# Fitting a nanobody to a (2Fe-2S)-binding protein

Let's begin with a lysine. It sits on a strand of our target, a (2Fe-2S)-binding protein from a Bacteroidota bacterium, where the starting nanobody meets its charge with acidic side chains and rests a leucine against it. Every structure and binding effect we discuss comes from a computer model's assessment of the interface, and none is measured.

Here is the target: MFFKTEVRWYRIYASAEEARARIPLNKAEAITVGGKKICIAHTSEGLFAIQDKCPHNGFSLSQGVCTEDNAIVCPLHRYRFDLRTGRAKSGLGDAGRVYPVESRDDGVYLGMEYTKFSLF

And here is the starting nanobody: DVQLVESGGGLVQAGGSLRLSCAASGFTFSDYAMYWGRQAPGKGREWVSGISASGGKTAYASSVKGRFTISRDNAKNTLYLQMNNLKPEDTALYYCVKSSGPDGTGVLTEDLKLYWGQGTQVTVSS

We number each chain sequentially, without an antibody scheme, so our lysine is Lys36. The binder's CDR3 also pairs backbone to backbone with the target's Glu113 and Thr115, while other binder residues cover the target's greasy Phe2, Phe3, Phe117, Leu119 and Phe120. Every swap is made in the best nanobody so far, the working design.

## Glycine in place of Ala59, alanine in place of Gly106

Ala59, in CDR2, rests on the target's Leu119, and Gly106, in CDR3, grazes the target strand around Thr115. This variant scores far below the start. It has no reliable pose, so we cannot trace the cause.

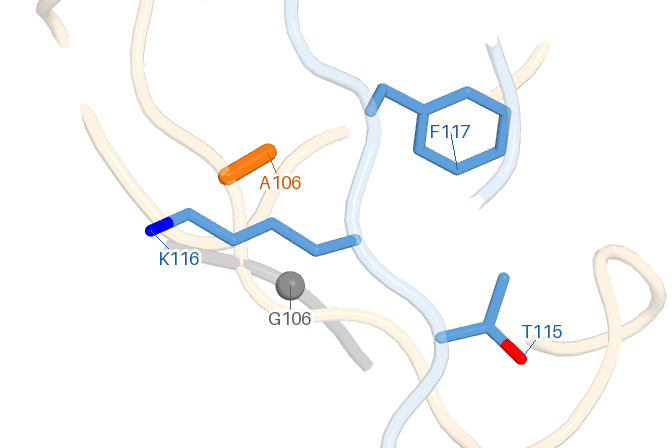
Alanine in place of Gly106 is overlaid on the earlier pose near target Thr115, Lys116 and Phe117, with old in gray, new in orange and target residues in blue. In every panel, a dashed line is a polar contact in that particular model; some don't hold up in repeat predictions, and the text doesn't count them.

## Leucine in place of Tyr35, tryptophan in place of Asp111

Tyr35, in CDR1, lies against the target's Phe117 and Leu119, while Asp111, in CDR3, forms a salt bridge with target Lys36. The predicted effect is strongly negative. No trustworthy pose emerges, though losing the charge pair may contribute.

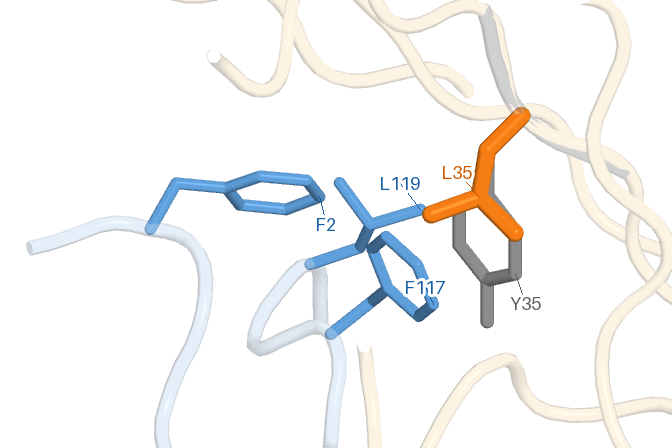
Leucine in place of Tyr35 is overlaid on the earlier pose beside target Phe2, Phe117 and Leu119.

## Phenylalanine in place of Tyr35, valine in place of Asp111

Now the ring against target Phe117 loses only its hydroxyl, and the acid facing Lys36 becomes small and greasy. The pair is expected to reduce affinity sharply, again with an uncertain pose. Both variants remove the acid and the hydroxyl, so either loss could matter.

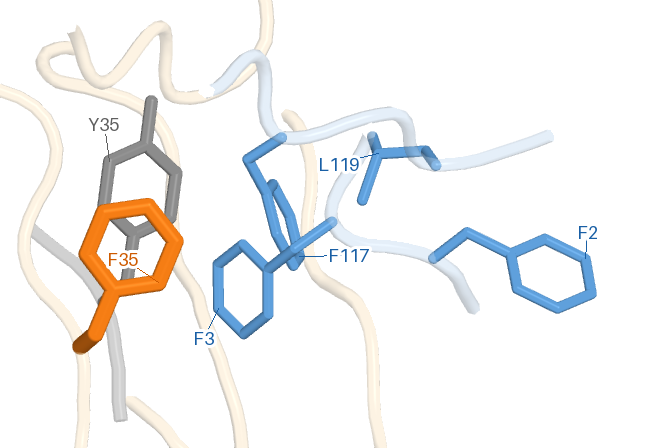
Phenylalanine in place of Tyr35 appears with target Phe2, Phe3, Phe117 and Leu119.

## Proline in place of Gly50, phenylalanine in place of Gly101

Gly50, in CDR2, just brushes the target's Leu119 and Phe120, and Gly101, in CDR3, has no consistent partner. This variant is predicted to bind more tightly and becomes the working design.

The pose shifts. Pro50 nestles against target Phe2, Phe117 and Leu119, and Phe101 against target Phe3, Thr115 and Lys116. The binder's Ala33 and Ser99 also reach Phe117 and Phe3, respectively. Burying more nonpolar surface probably helps, but we cannot divide the credit.

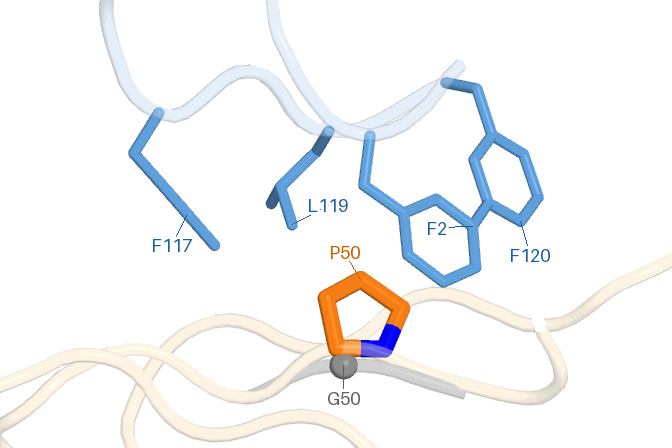
Proline in place of Gly50 appears among target Phe2, Phe117, Leu119 and Phe120, with the old binder laid onto the new pose.

## Glutamate in place of Asp111, valine in place of Leu112

Asp111 pairs with target Lys36, and its neighbor Leu112 now only skims target Thr115. The result falls far below the working design, with no dependable pose. Keeping the negative charge is apparently not enough; the length of either side chain may matter.

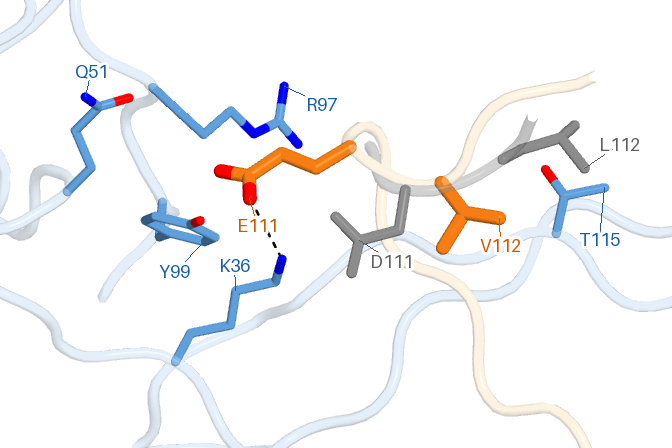
Glutamate in place of Asp111 and valine in place of Leu112 appear with target Lys36, Arg97, Tyr99 and Thr115.

## Glutamate in place of Gly106, serine in place of Thr109

Gly106 lightly touches the target from Tyr114 to Lys116, and Thr109 hydrogen-bonds to Glu113 and Thr115 on that strand. The predicted effect is positive, and we carry both swaps forward.

Glu106 forms a salt bridge with target Arg8 and leans on Lys116, despite the like charge of target Glu6 nearby. Ser109 keeps the threonine's bonds and adds one to Glu113. Either new polar contact could explain the gain.

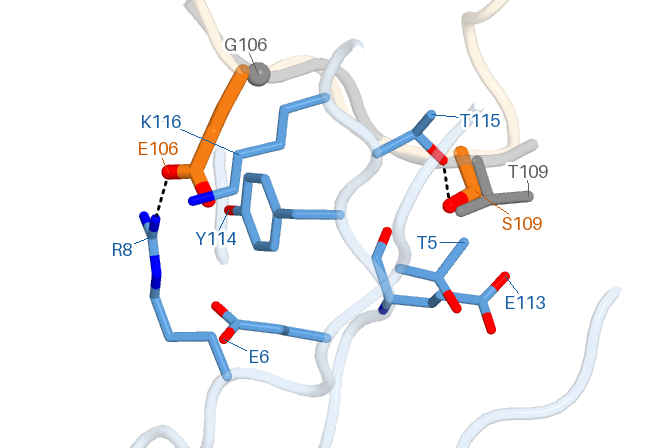
Serine in place of Thr109 and glutamate in place of Gly106 appear with target Glu6, Arg8, Glu113, Thr115 and Lys116.

## Valine in place of Ile51, asparagine in place of Leu114

Ile51, in CDR2, hardly reaches target Phe117, whereas Leu114, in CDR3, sits against target Phe3. Much weaker binding is predicted. The pose moves, and neither new residue holds a contact. A polar amide is plausibly a poor substitute for leucine beside an aromatic ring.

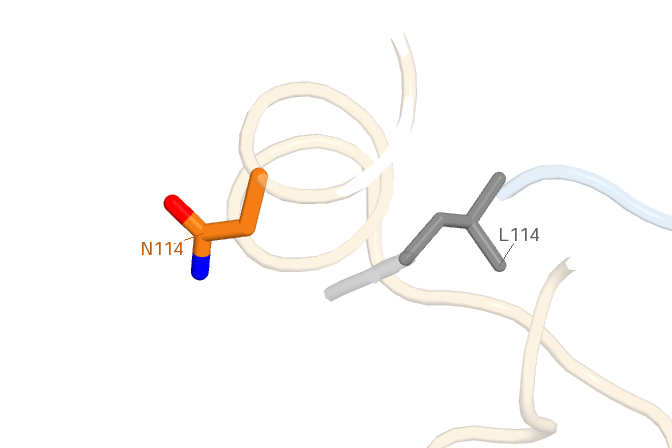
Asparagine in place of Leu114 is shown with the old binder laid onto the new pose.

## Lysine in place of Pro50, histidine in place of Ile51

Pro50 lies among target Phe2, Phe117 and Leu119, with Ile51 at the fringe of Phe117. This variant scores below the working design. Lys50 hydrogen-bonds to the backbone of target Phe2 and touches Phe2 and Phe120, but gives up Phe117 and Leu119; His51 finds no steady partner. The new bond may not repay putting a charge in a greasy patch.

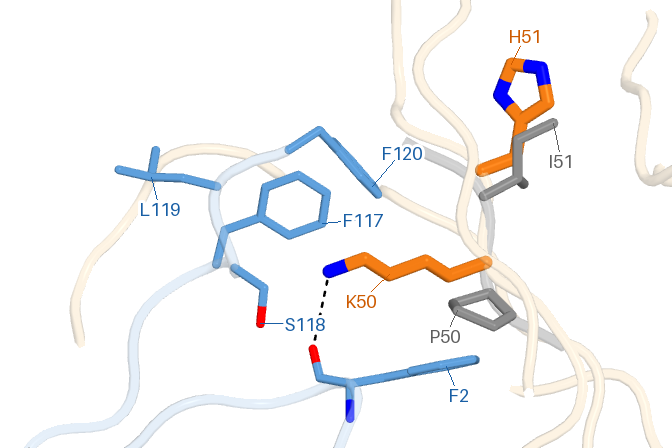
Lysine in place of Pro50 and histidine in place of Ile51 appear with target Phe2, Phe117, Leu119 and Phe120.

## Lysine in place of Ala59, glycine in place of Leu114

Ala59 now grazes target Phe2 and Leu119, and Leu114 covers target Phe3. These swaps are expected to reduce affinity greatly. Without a credible pose, we can only suspect the added charge or the missing leucine.

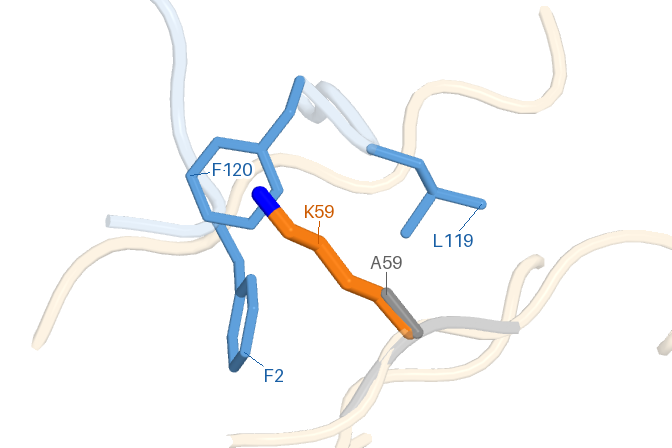
Lysine in place of Ala59 is overlaid on the earlier pose near target Phe2, Leu119 and Phe120.

## Leucine in place of both Pro50 and Phe101

Pro50 contacts target Phe2, Phe117 and Leu119, while Phe101 spans target Phe3, Thr115 and Lys116. Here the predicted effect is negative. Leu50 keeps the proline's partners, but Leu101 retains only Lys116. That points toward the lost ring, although proline's rigidity may count too.

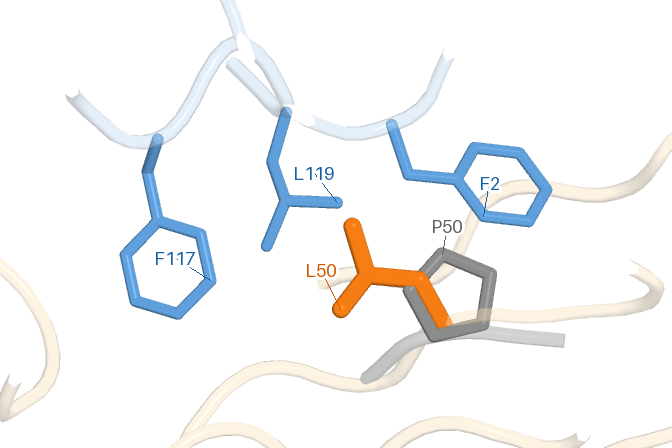
Leucine in place of Pro50 appears with target Phe2, Phe117 and Leu119.

## Glutamine in place of Glu106, tryptophan in place of Leu108

Glu106 pairs with target Arg8, and Leu108 fits among target Lys36, Met112 and Tyr114. The variant is predicted to bind far more weakly, and it cannot be placed reliably. Glutamine cannot form the salt bridge, and tryptophan may be too bulky.

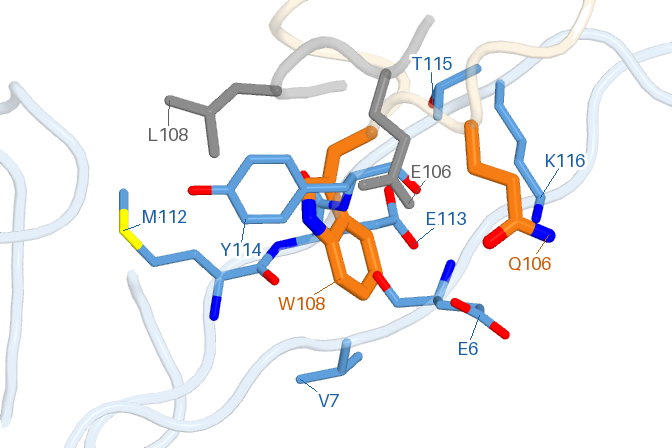
Tryptophan in place of Leu108 and glutamine in place of Glu106 are overlaid on the earlier pose near target Glu6, Met112, Tyr114 and Lys116.

## Aspartate in place of Phe101, methionine in place of Leu108

We return to the ring on target Phe3, Thr115 and Lys116, and the leucine beside target Met112. This pair scores far below the working design. Met108 keeps the leucine's partners and adds target Gly34, but Asp101 loses steady contact, and binder Ser109 drops a bond to the target's Glu113 backbone. The missing ring seems the likelier cause.

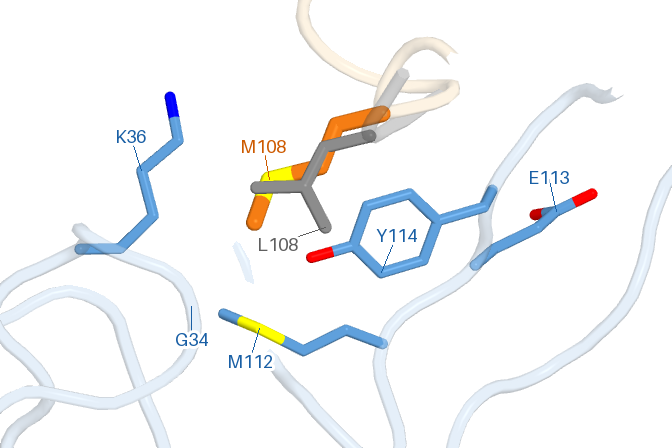
Methionine in place of Leu108 appears with target Gly34, Lys36, Met112 and Tyr114.

## Proline in place of Ser52, isoleucine in place of Leu114

Ser52, in CDR2, skims target Phe117, and Leu114 rests on target Phe3. A large drop in affinity is expected. Pro52 holds no contact, and Ile114 leaves Phe3, merely brushing target Lys36. Elsewhere, binder Trp47 and Pro50 lose target Phe2 and Leu119, respectively. A constrained backbone or altered branching could drive this rearrangement.

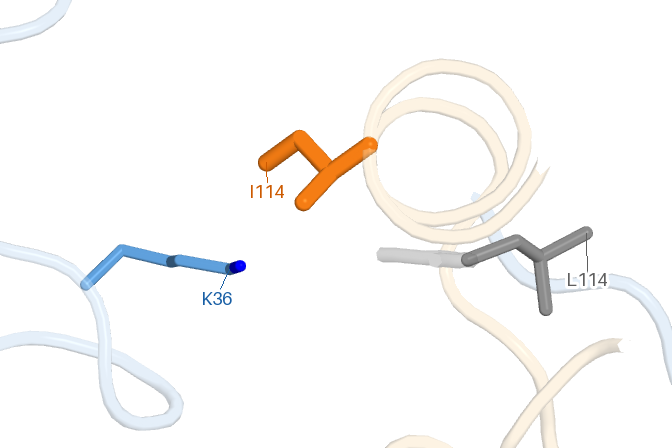
Isoleucine in place of Leu114 appears near target Lys36, with the old binder laid onto the new pose.

## Isoleucine in place of Ser99

Ser99 is a small polar CDR3 residue touching target Phe3. This swap is expected to enhance affinity greatly, and it joins the working design.

Ile99 reaches both Phe3 and Phe117 on the target. Binder Leu112 gains Phe3 too, while binder Tyr35 releases Phe117 and Trp47 releases Phe3. With a lone swap we can assign the credit, and the likely reason is that a branched hydrocarbon fills the space between the rings.

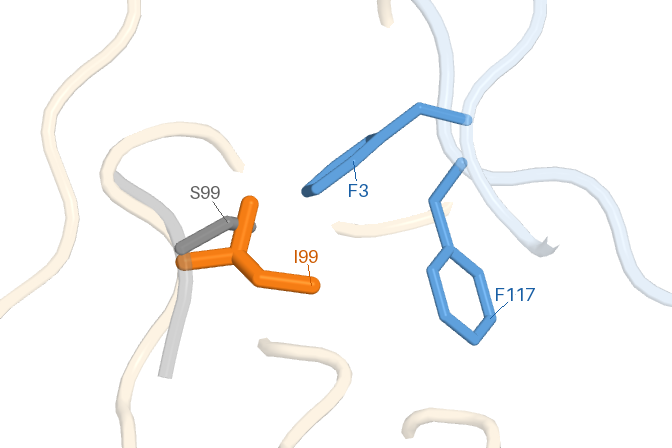
Isoleucine in place of Ser99 appears with target Phe3 and Phe117.

## Serine in place of Phe101, valine in place of Leu114

Phe101 now lies on target Thr115 and Lys116, and Leu114 remains on target Phe3. The predicted effect is heavily negative. Neither replacement keeps a steady contact, presumably because both are too short.

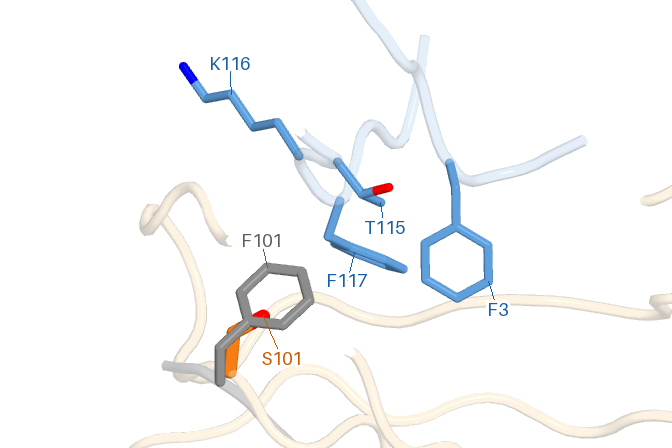
Serine in place of Phe101 appears with target Phe3, Thr115, Lys116 and Phe117.

## Glutamine in place of Thr105

Thr105, in CDR3, makes glancing contact with target Lys116. The variant scores about level with the working design, so threonine stays. Gln105 only brushes target Thr115 and Lys116, which suggests a peripheral position.

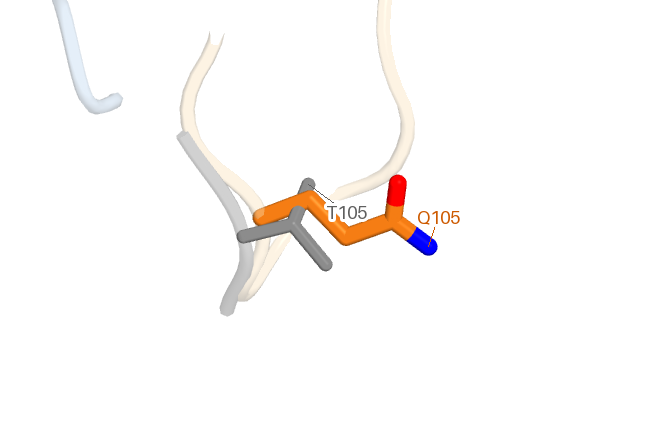
Glutamine in place of Thr105 is shown with no target residue close enough to draw.

## What this target wants

Our best design carries Pro50, Ile99, Phe101, Glu106 and Ser109. It is predicted to bind far more tightly than the start, with a confidently modelled interface.

Its sequence is: DVQLVESGGGLVQAGGSLRLSCAASGFTFSDYAMYWGRQAPGKGREWVSPISASGGKTAYASSVKGRFTISRDNAKNTLYLQMNNLKPEDTALYYCVKISFPDGTEVLSEDLKLYWGQGTQVTVSS

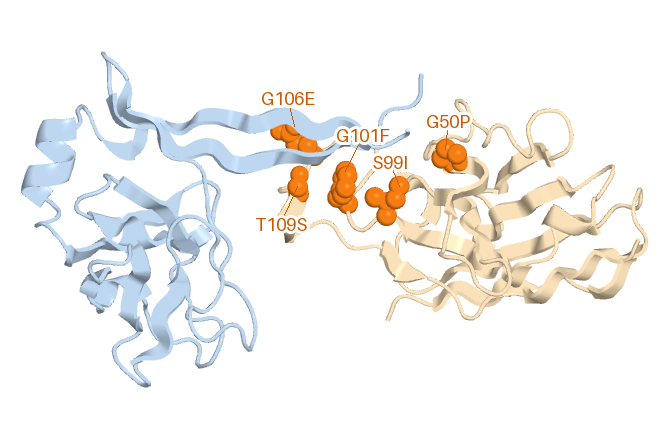
The final complex shows the target in pale blue and the binder in pale orange, with side chains that differ from the start as orange spheres.

So what should we take away? First, the predictions favor nonpolar cover for the target's Phe2, Phe3, Phe117 and Leu119. The clearest case is the binder's Ile99, supported by a compact proline at 50 and leucine at 114.

Second, they favor a CDR3 that follows the target strand, with backbone pairing from Val107 and Ser109, an aromatic ring at 101 and leucine at 108. Acids complete the fit: binder Glu106, Glu110 and Asp111 face target Arg8, Arg97 and Lys36, respectively.

They disfavor variants that remove the ring at binder position 101, replace Leu114 or Asp111, or put lysine beside the greasy patch. Those warnings all come from paired swaps, so the blame on any one position remains an inference.